# Tuning a helical minibinder against an XRE family regulator

The starting design is a 74-residue minibinder that lays two helices against its target, a DNA-binding XRE family transcriptional regulator from Bacteroidota. All the structures and binding outcomes here are computed, and none has been measured in a laboratory.

Target sequence: MNEKAQIELYVIEKVKEMRTERGFTQASLAEALGYSEGFIGHIENPKRRDKYNIKHLNEIAKLFGCSIRDFFPEKPI

Starting binder sequence: SLLFSEREKKRIEREAMREYQVVLRAAMRAQRAIKRAAGGKETEEVRQLKLAVAIEMIQAGWSTYQRIKALINQ

On the binder's first helix, Tyr20, Gln31 and Lys35 hydrogen-bond to the target's backbone, Leu24 rests on target Phe24, and Arg32 forms a salt bridge with target Glu31. On the second, Ile55 and Ile58 meet target Leu63 and Phe24, Gln59 bonds to the backbone of target Lys62, and Trp62 lies against target Glu21 and Arg22.

Each round makes substitutions in the best binder so far, the incumbent. Residues belong to the binder unless they are marked as the target's.

## Round 1: Ile55Phe + Ile58Val + Gln66Arg

Ile55 and Ile58 sit on target Leu63 and Phe24, while Gln66 only grazes target Glu21. When you put these three substitutions into the binder, predicted affinity holds about level, and the starting design stays.

Phe55 reaches target Ala32 as well as Leu63, and Gln31 and Gln59 gain backbone hydrogen bonds, but Val58 and Arg66 make no lasting contact. The gains and losses may cancel.

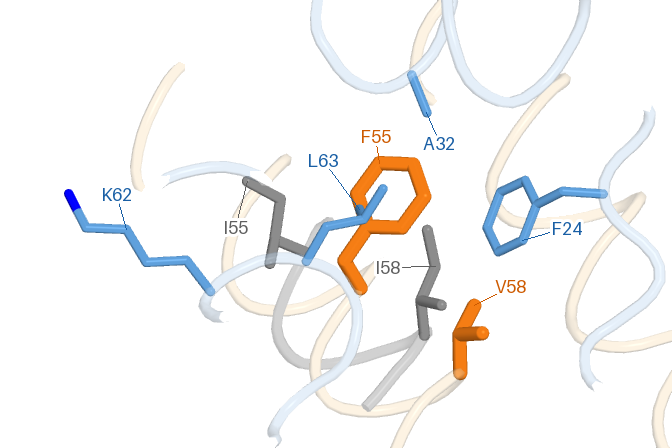
Ile55Phe and Ile58Val, with old side chains in gray, new ones in orange, and target Phe24, Ala32, Lys62 and Leu63 in blue. In every panel, a dashed line is a polar contact in that particular model; the description keeps to bonds found in a majority of the models.

## Round 2: Arg32Glu + Ile55Val + Trp62Asp

Consider replacing Arg32, the partner of target Glu31, along with Ile55 on target Leu63 and Trp62 on target Glu21 and Arg22. Relative to the incumbent, predicted affinity is sharply lowered.

Val55 still meets target Leu63, but Glu32 puts a negative charge beside target Glu31, and Asp62 hardly reaches the surface. Repulsion and lost aromatic packing probably both contribute.

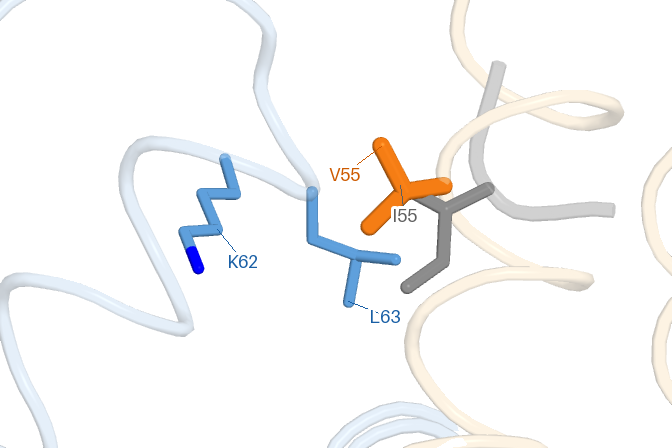
Ile55Val beside target Lys62 and Leu63.

## Round 3: Leu24Ile + Arg32Glu + Ile55Glu

Leu24, Arg32 and Ile55 contact target Phe24, Glu31 and Leu63, respectively. This variant is expected to bind far less tightly than the incumbent.

It has no reliable placement on the target, so its contacts cannot be read. Plausibly, one new glutamate repels target Glu31 and the other is a poor match for a hydrophobic leucine.

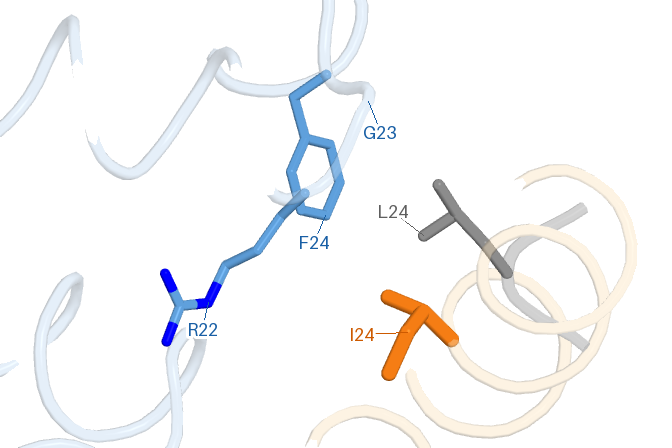
Leu24Ile with target Arg22, Gly23 and Phe24.

## Round 4: Tyr20Gly

Tyr20 leans on target Arg22 and hydrogen-bonds to its backbone. With glycine tried in its place, modelled binding rises, and the variant becomes the incumbent.

Gly20 makes no stable contact, and Lys35 loses its hydrogen bond. Elsewhere, Glu44 gains a salt bridge to target Lys55, and Arg47 engages target Leu33 and Gly34. Removing the ring may let the binder settle in a way that favors its second helix.

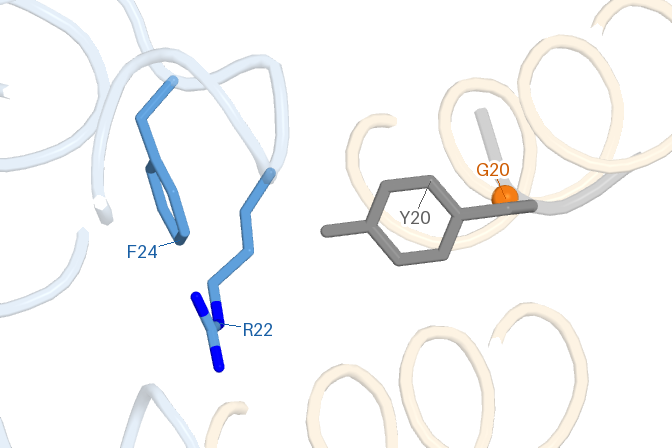
Tyr20Gly near target Arg22 and Phe24.

## Round 5: Met17Val + Arg47Phe + Ala54Ile

Arg47 bonds to the backbone of target Leu33, touches target Gly34 and pairs with target Glu59. Met17 and Ala54 merely brush target Glu21 and Leu63. The prediction is that substituting all three greatly weakens binding.

No dependable complex emerges. Phenylalanine cannot supply arginine's hydrogen bond or charge, a likely cost, though extra bulk at position 54 could also matter.

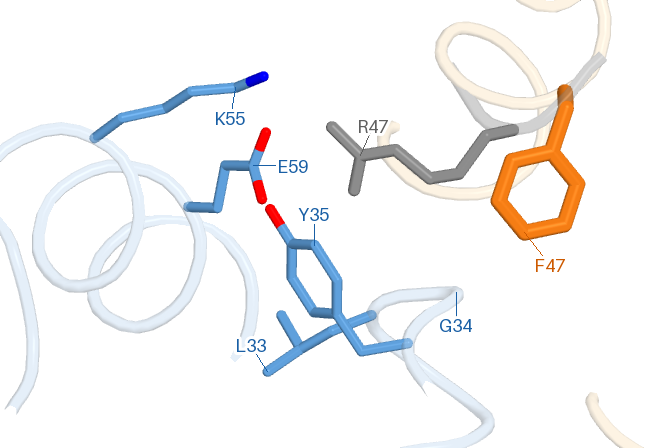
Arg47Phe overlaid on the incumbent's pose, with target Leu33, Gly34, Tyr35, Lys55 and Glu59.

## Round 6: Arg32Pro

Arg32 sits within the first helix and makes a salt bridge to target Glu31. When you put proline there, predicted affinity falls steeply.

The binder's position becomes uncertain. Proline removes the positive charge and lacks the backbone hydrogen that a helix uses, so it probably disturbs both the pairing and the helix.

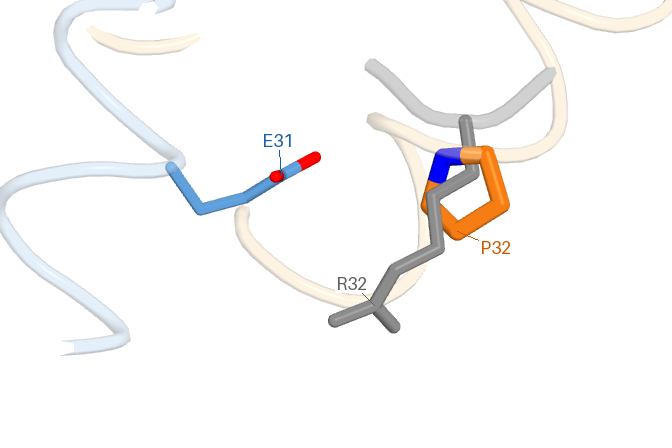
Arg32Pro opposite target Glu31.

## Round 7: Gln21Leu + Met28Arg + Ile58Val

Consider changing Gln21, which skims target Gly23, Met28, which covers target Ser28, Glu31 and Ala32, and Ile58, which rests on target Phe24. Computed affinity is raised, and all three substitutions carry forward.

Leu21 settles against target Gly23, Arg28 lies along target Glu31, and Val58 touches both target Phe24 and Leu63. A positive charge near the glutamate may help, as may a better hydrophobic fit, but this round cannot separate them.

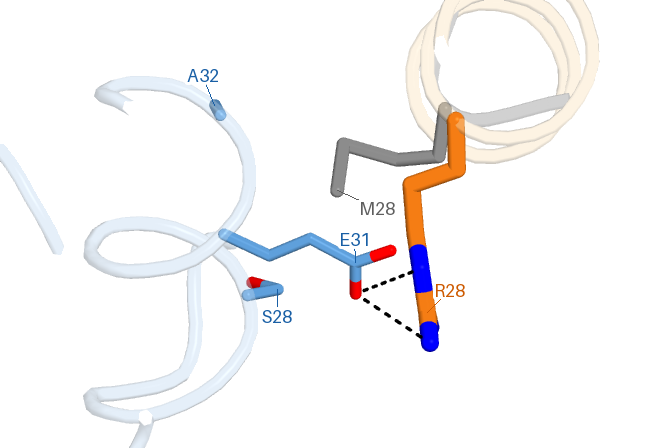
Met28Arg with target Ser28, Glu31 and Ala32.

## Round 8: Gly20Tyr + Val22Lys + Glu56Pro

Gly20 and Val22 on the first helix and Glu56 on the second have no regular partners on the target. The variant should, by prediction, bind more tightly than the incumbent, and it takes over.

Tyr20 regains its hold on target Arg22, while Arg47 adds packing against target Leu33 and a hydrogen bond to target Tyr35. Leu21 and Leu24 slip off target Gly23. Since removing tyrosine helped earlier, its return cannot simply take the credit. Lys22 and Pro56 stay off the target, so any effect of theirs is presumably indirect.

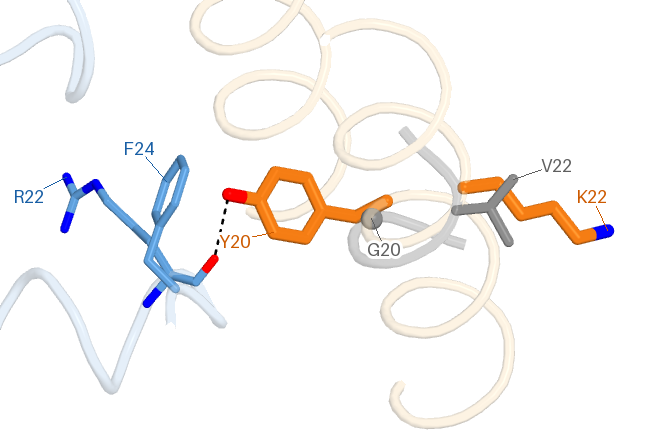
Gly20Tyr and Val22Lys, shown with target Arg22 and Phe24.

## Round 9: Arg28Gln + Ala54Ile + Trp62Arg

Arg28 contacts target Glu31, Ala54 grazes target Leu63, and Trp62 covers target Glu21 and Arg22. With this trio of substitutions tried, modelled binding drops heavily.

There is no trustworthy pose to inspect. Arg62 would trade a broad ring for a positive charge near target Arg22, which seems unfavorable. Ala54Ile is also a suspect, as it was in round 5.

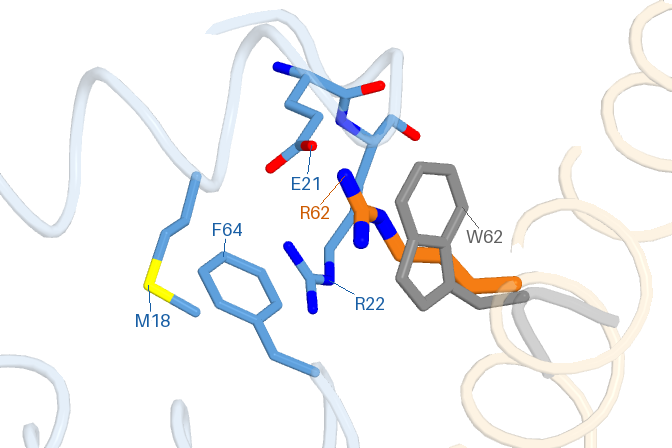
Trp62Arg overlaid on the incumbent's pose, with target Met18, Glu21, Arg22 and Phe64.

## Round 10: Leu51Glu + Val58Ile + Gln59Asn

Leu51 nestles against target Leu33 and Glu59, and Val58 against target Phe24 and Leu63. Gln59 bonds to the backbone of target Lys62 and touches target Gly65. The expectation is that this combination weakens binding severely.

Glu51 finds a salt bridge with target Lys62 but sits close to the like charge of target Glu59. Ile58 makes only faint contact, while Asn59 bonds to the backbone of target Lys62 and Gly65. Exchanging leucine's packing for an acid is a likely cause.

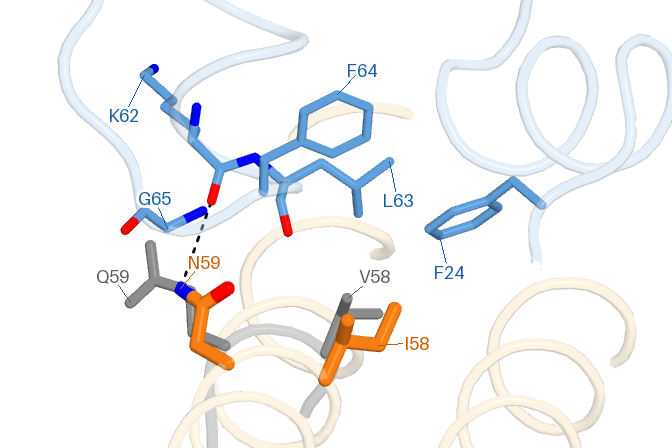
Gln59Asn and Val58Ile with target Phe24, Lys62, Leu63 and Gly65.

## Round 11: Gln31Phe

Gln31 rests on target Ala32 and hydrogen-bonds to its backbone. When you put phenylalanine here, predicted affinity falls.

The ring contacts target Glu31 and Ala32 but cannot make the hydrogen bond, and Arg28 loses its packing on that glutamate. Added bulk apparently does not repay the lost polar contact.

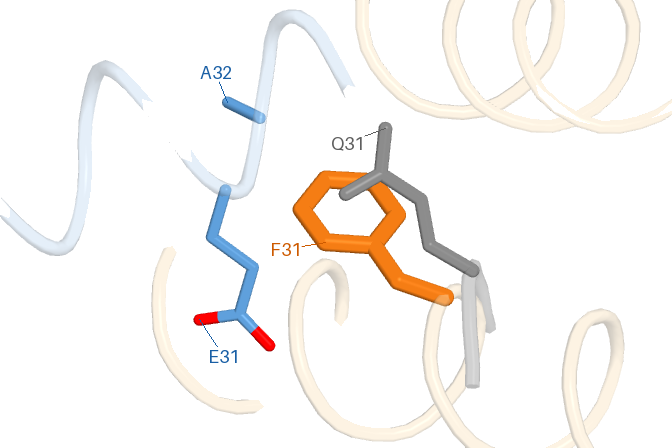
Gln31Phe beside target Glu31 and Ala32.

## Round 12: Leu51Arg + Val58Ile + Gln59Asn

Consider arginine in place of Leu51, which lies on target Leu33 and Glu59, together with round 10's substitutions at Val58 and Gln59, near target Phe24 and Lys62. Relative to the incumbent, predicted affinity is lowered.

Arg51 keeps leucine's partners, adding a salt bridge to target Glu59 and a bond to the backbone of target Leu33. However, Arg47 loses its own bond to that backbone, and Glu44 loses its salt bridge. The milder setback suggests that arginine suits this spot better than glutamate, though it may compete with its neighbors.

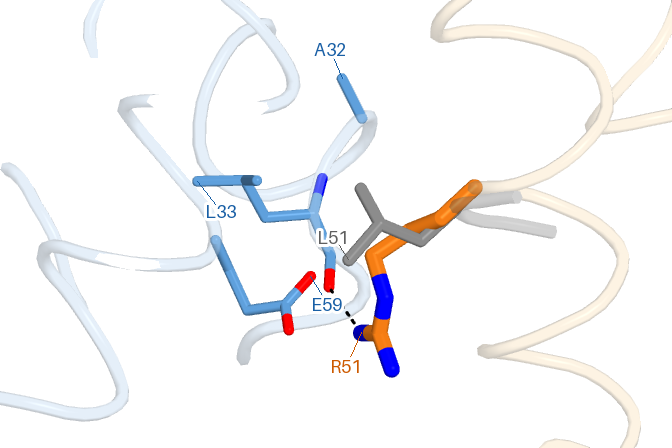
Leu51Arg with target Ala32, Leu33 and Glu59.

## Round 13: Arg47Glu + Gln59Thr + Trp62Gln

Arg47 engages target Leu33, Gly34, Tyr35 and Glu59. Gln59 meets target Lys62 and Gly65, and Trp62 target Glu21 and Arg22. This variant is predicted to bind much less tightly than the incumbent.

No credible bound arrangement appears. Reversing the charge near target Glu59 while shrinking two other contact residues probably undermines much of the second helix's hold.

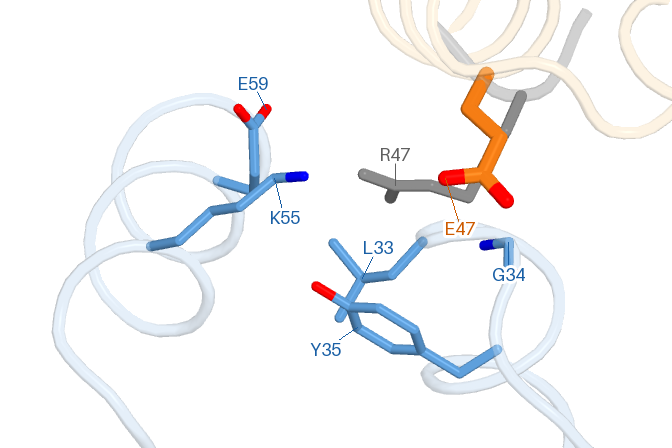
Arg47Glu with target Leu33, Gly34, Tyr35, Lys55 and Glu59.

## Round 14: Leu51Ser

Leu51 fills the space beside target Leu33 and Glu59. With serine tried as the only substitution, modelled binding drops sharply.

Ser51 scarcely reaches target Ala32 and Leu33. Glu44 also loses target Lys55, and Arg47 loses target Tyr35, suggesting that leucine's bulk supports the polar contacts nearby.

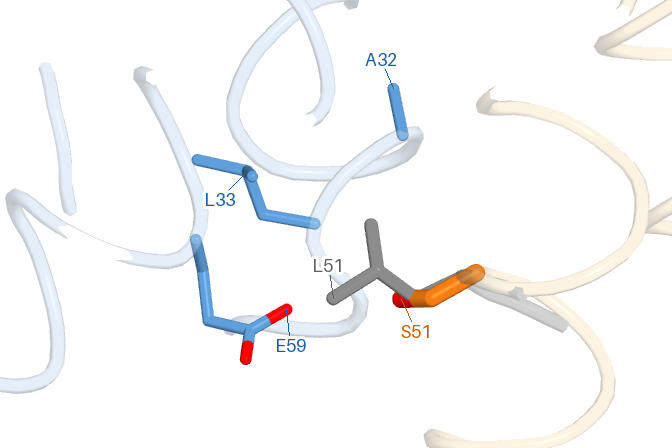
Leu51Ser near target Ala32, Leu33 and Glu59.

## Round 15: Tyr20Trp

Tyr20 lies against target Arg22 and bonds to its backbone. The prediction is that tryptophan here weakens binding.

Trp20 makes the same kinds of contact with the same residue, so the contacts do not explain the loss.

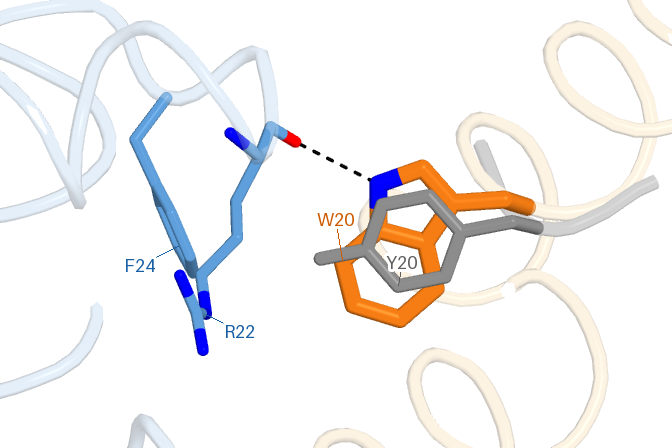
Tyr20Trp beside target Arg22 and Phe24.

## Round 16: Leu21Gln + Arg29Asn + Val58Ile

Leu21 just brushes target Gly23, Arg29 has no lasting contact, and Val58 touches target Phe24 and Leu63. When you put these substitutions into the binder, predicted affinity roughly holds, and the incumbent stays.

Each new residue behaves much like the one it replaces. Two are reversals of round 7, which hints that Met28Arg mattered there, although no variant tests it alone.

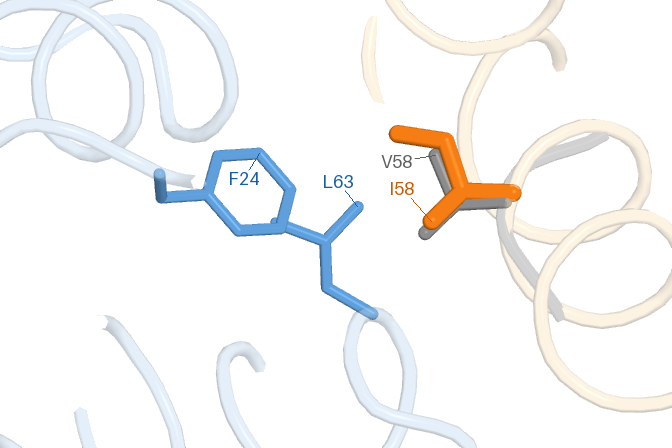
Val58Ile with target Phe24 and Leu63.

## What this target wants from a binder

The best design is the one from round 8, which has a confidently modelled interface and is predicted to bind far better than the start. It carries Gln21Leu + Val22Lys + Met28Arg + Glu56Pro + Ile58Val, with position 20 back at tyrosine.

Final binder sequence: SLLFSEREKKRIEREAMREYLKVLRAARRAQRAIKRAAGGKETEEVRQLKLAVAIPMVQAGWSTYQRIKALINQ

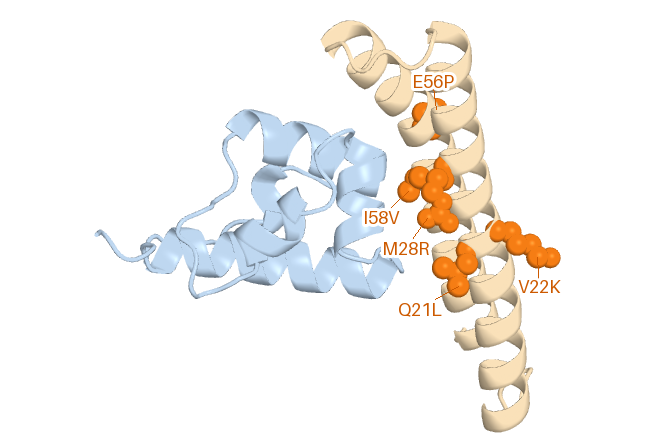
The whole final complex, with the target in pale blue, the binder in pale orange, and side chains that differ from the start as orange spheres.

The predictions favor a hydrophobic center, with Leu24, Leu51, Ile55 and Val58 covering target Phe24, Leu33 and Leu63. Leucine at 51 has the most direct support, while position 58 appears to accept valine or isoleucine. By target Arg22, the favored design places two rings, Tyr20 and Trp62. Tyrosine does better than tryptophan at 20, although glycine beat it in the starting background. Every variant lacking Trp62 fares far worse, always alongside other substitutions.

Around that center, the predictions favor glutamines at 31 and 59 that bond to the target's backbone, and charges that complement its surface. Arg28 and Arg32 face target Glu31, Glu44 pairs with target Lys55, and Arg47 links target Glu59 to the stretch from target Leu33 to Tyr35.

They disfavor serine at 51, phenylalanine at 31 and proline at 32, each tested alone, even though proline is accommodated at 56. On the less direct evidence of combined substitutions, they also argue against acidic side chains at 32, 47, 51, 55 and 62, where the target presents its own glutamates or hydrophobic surface.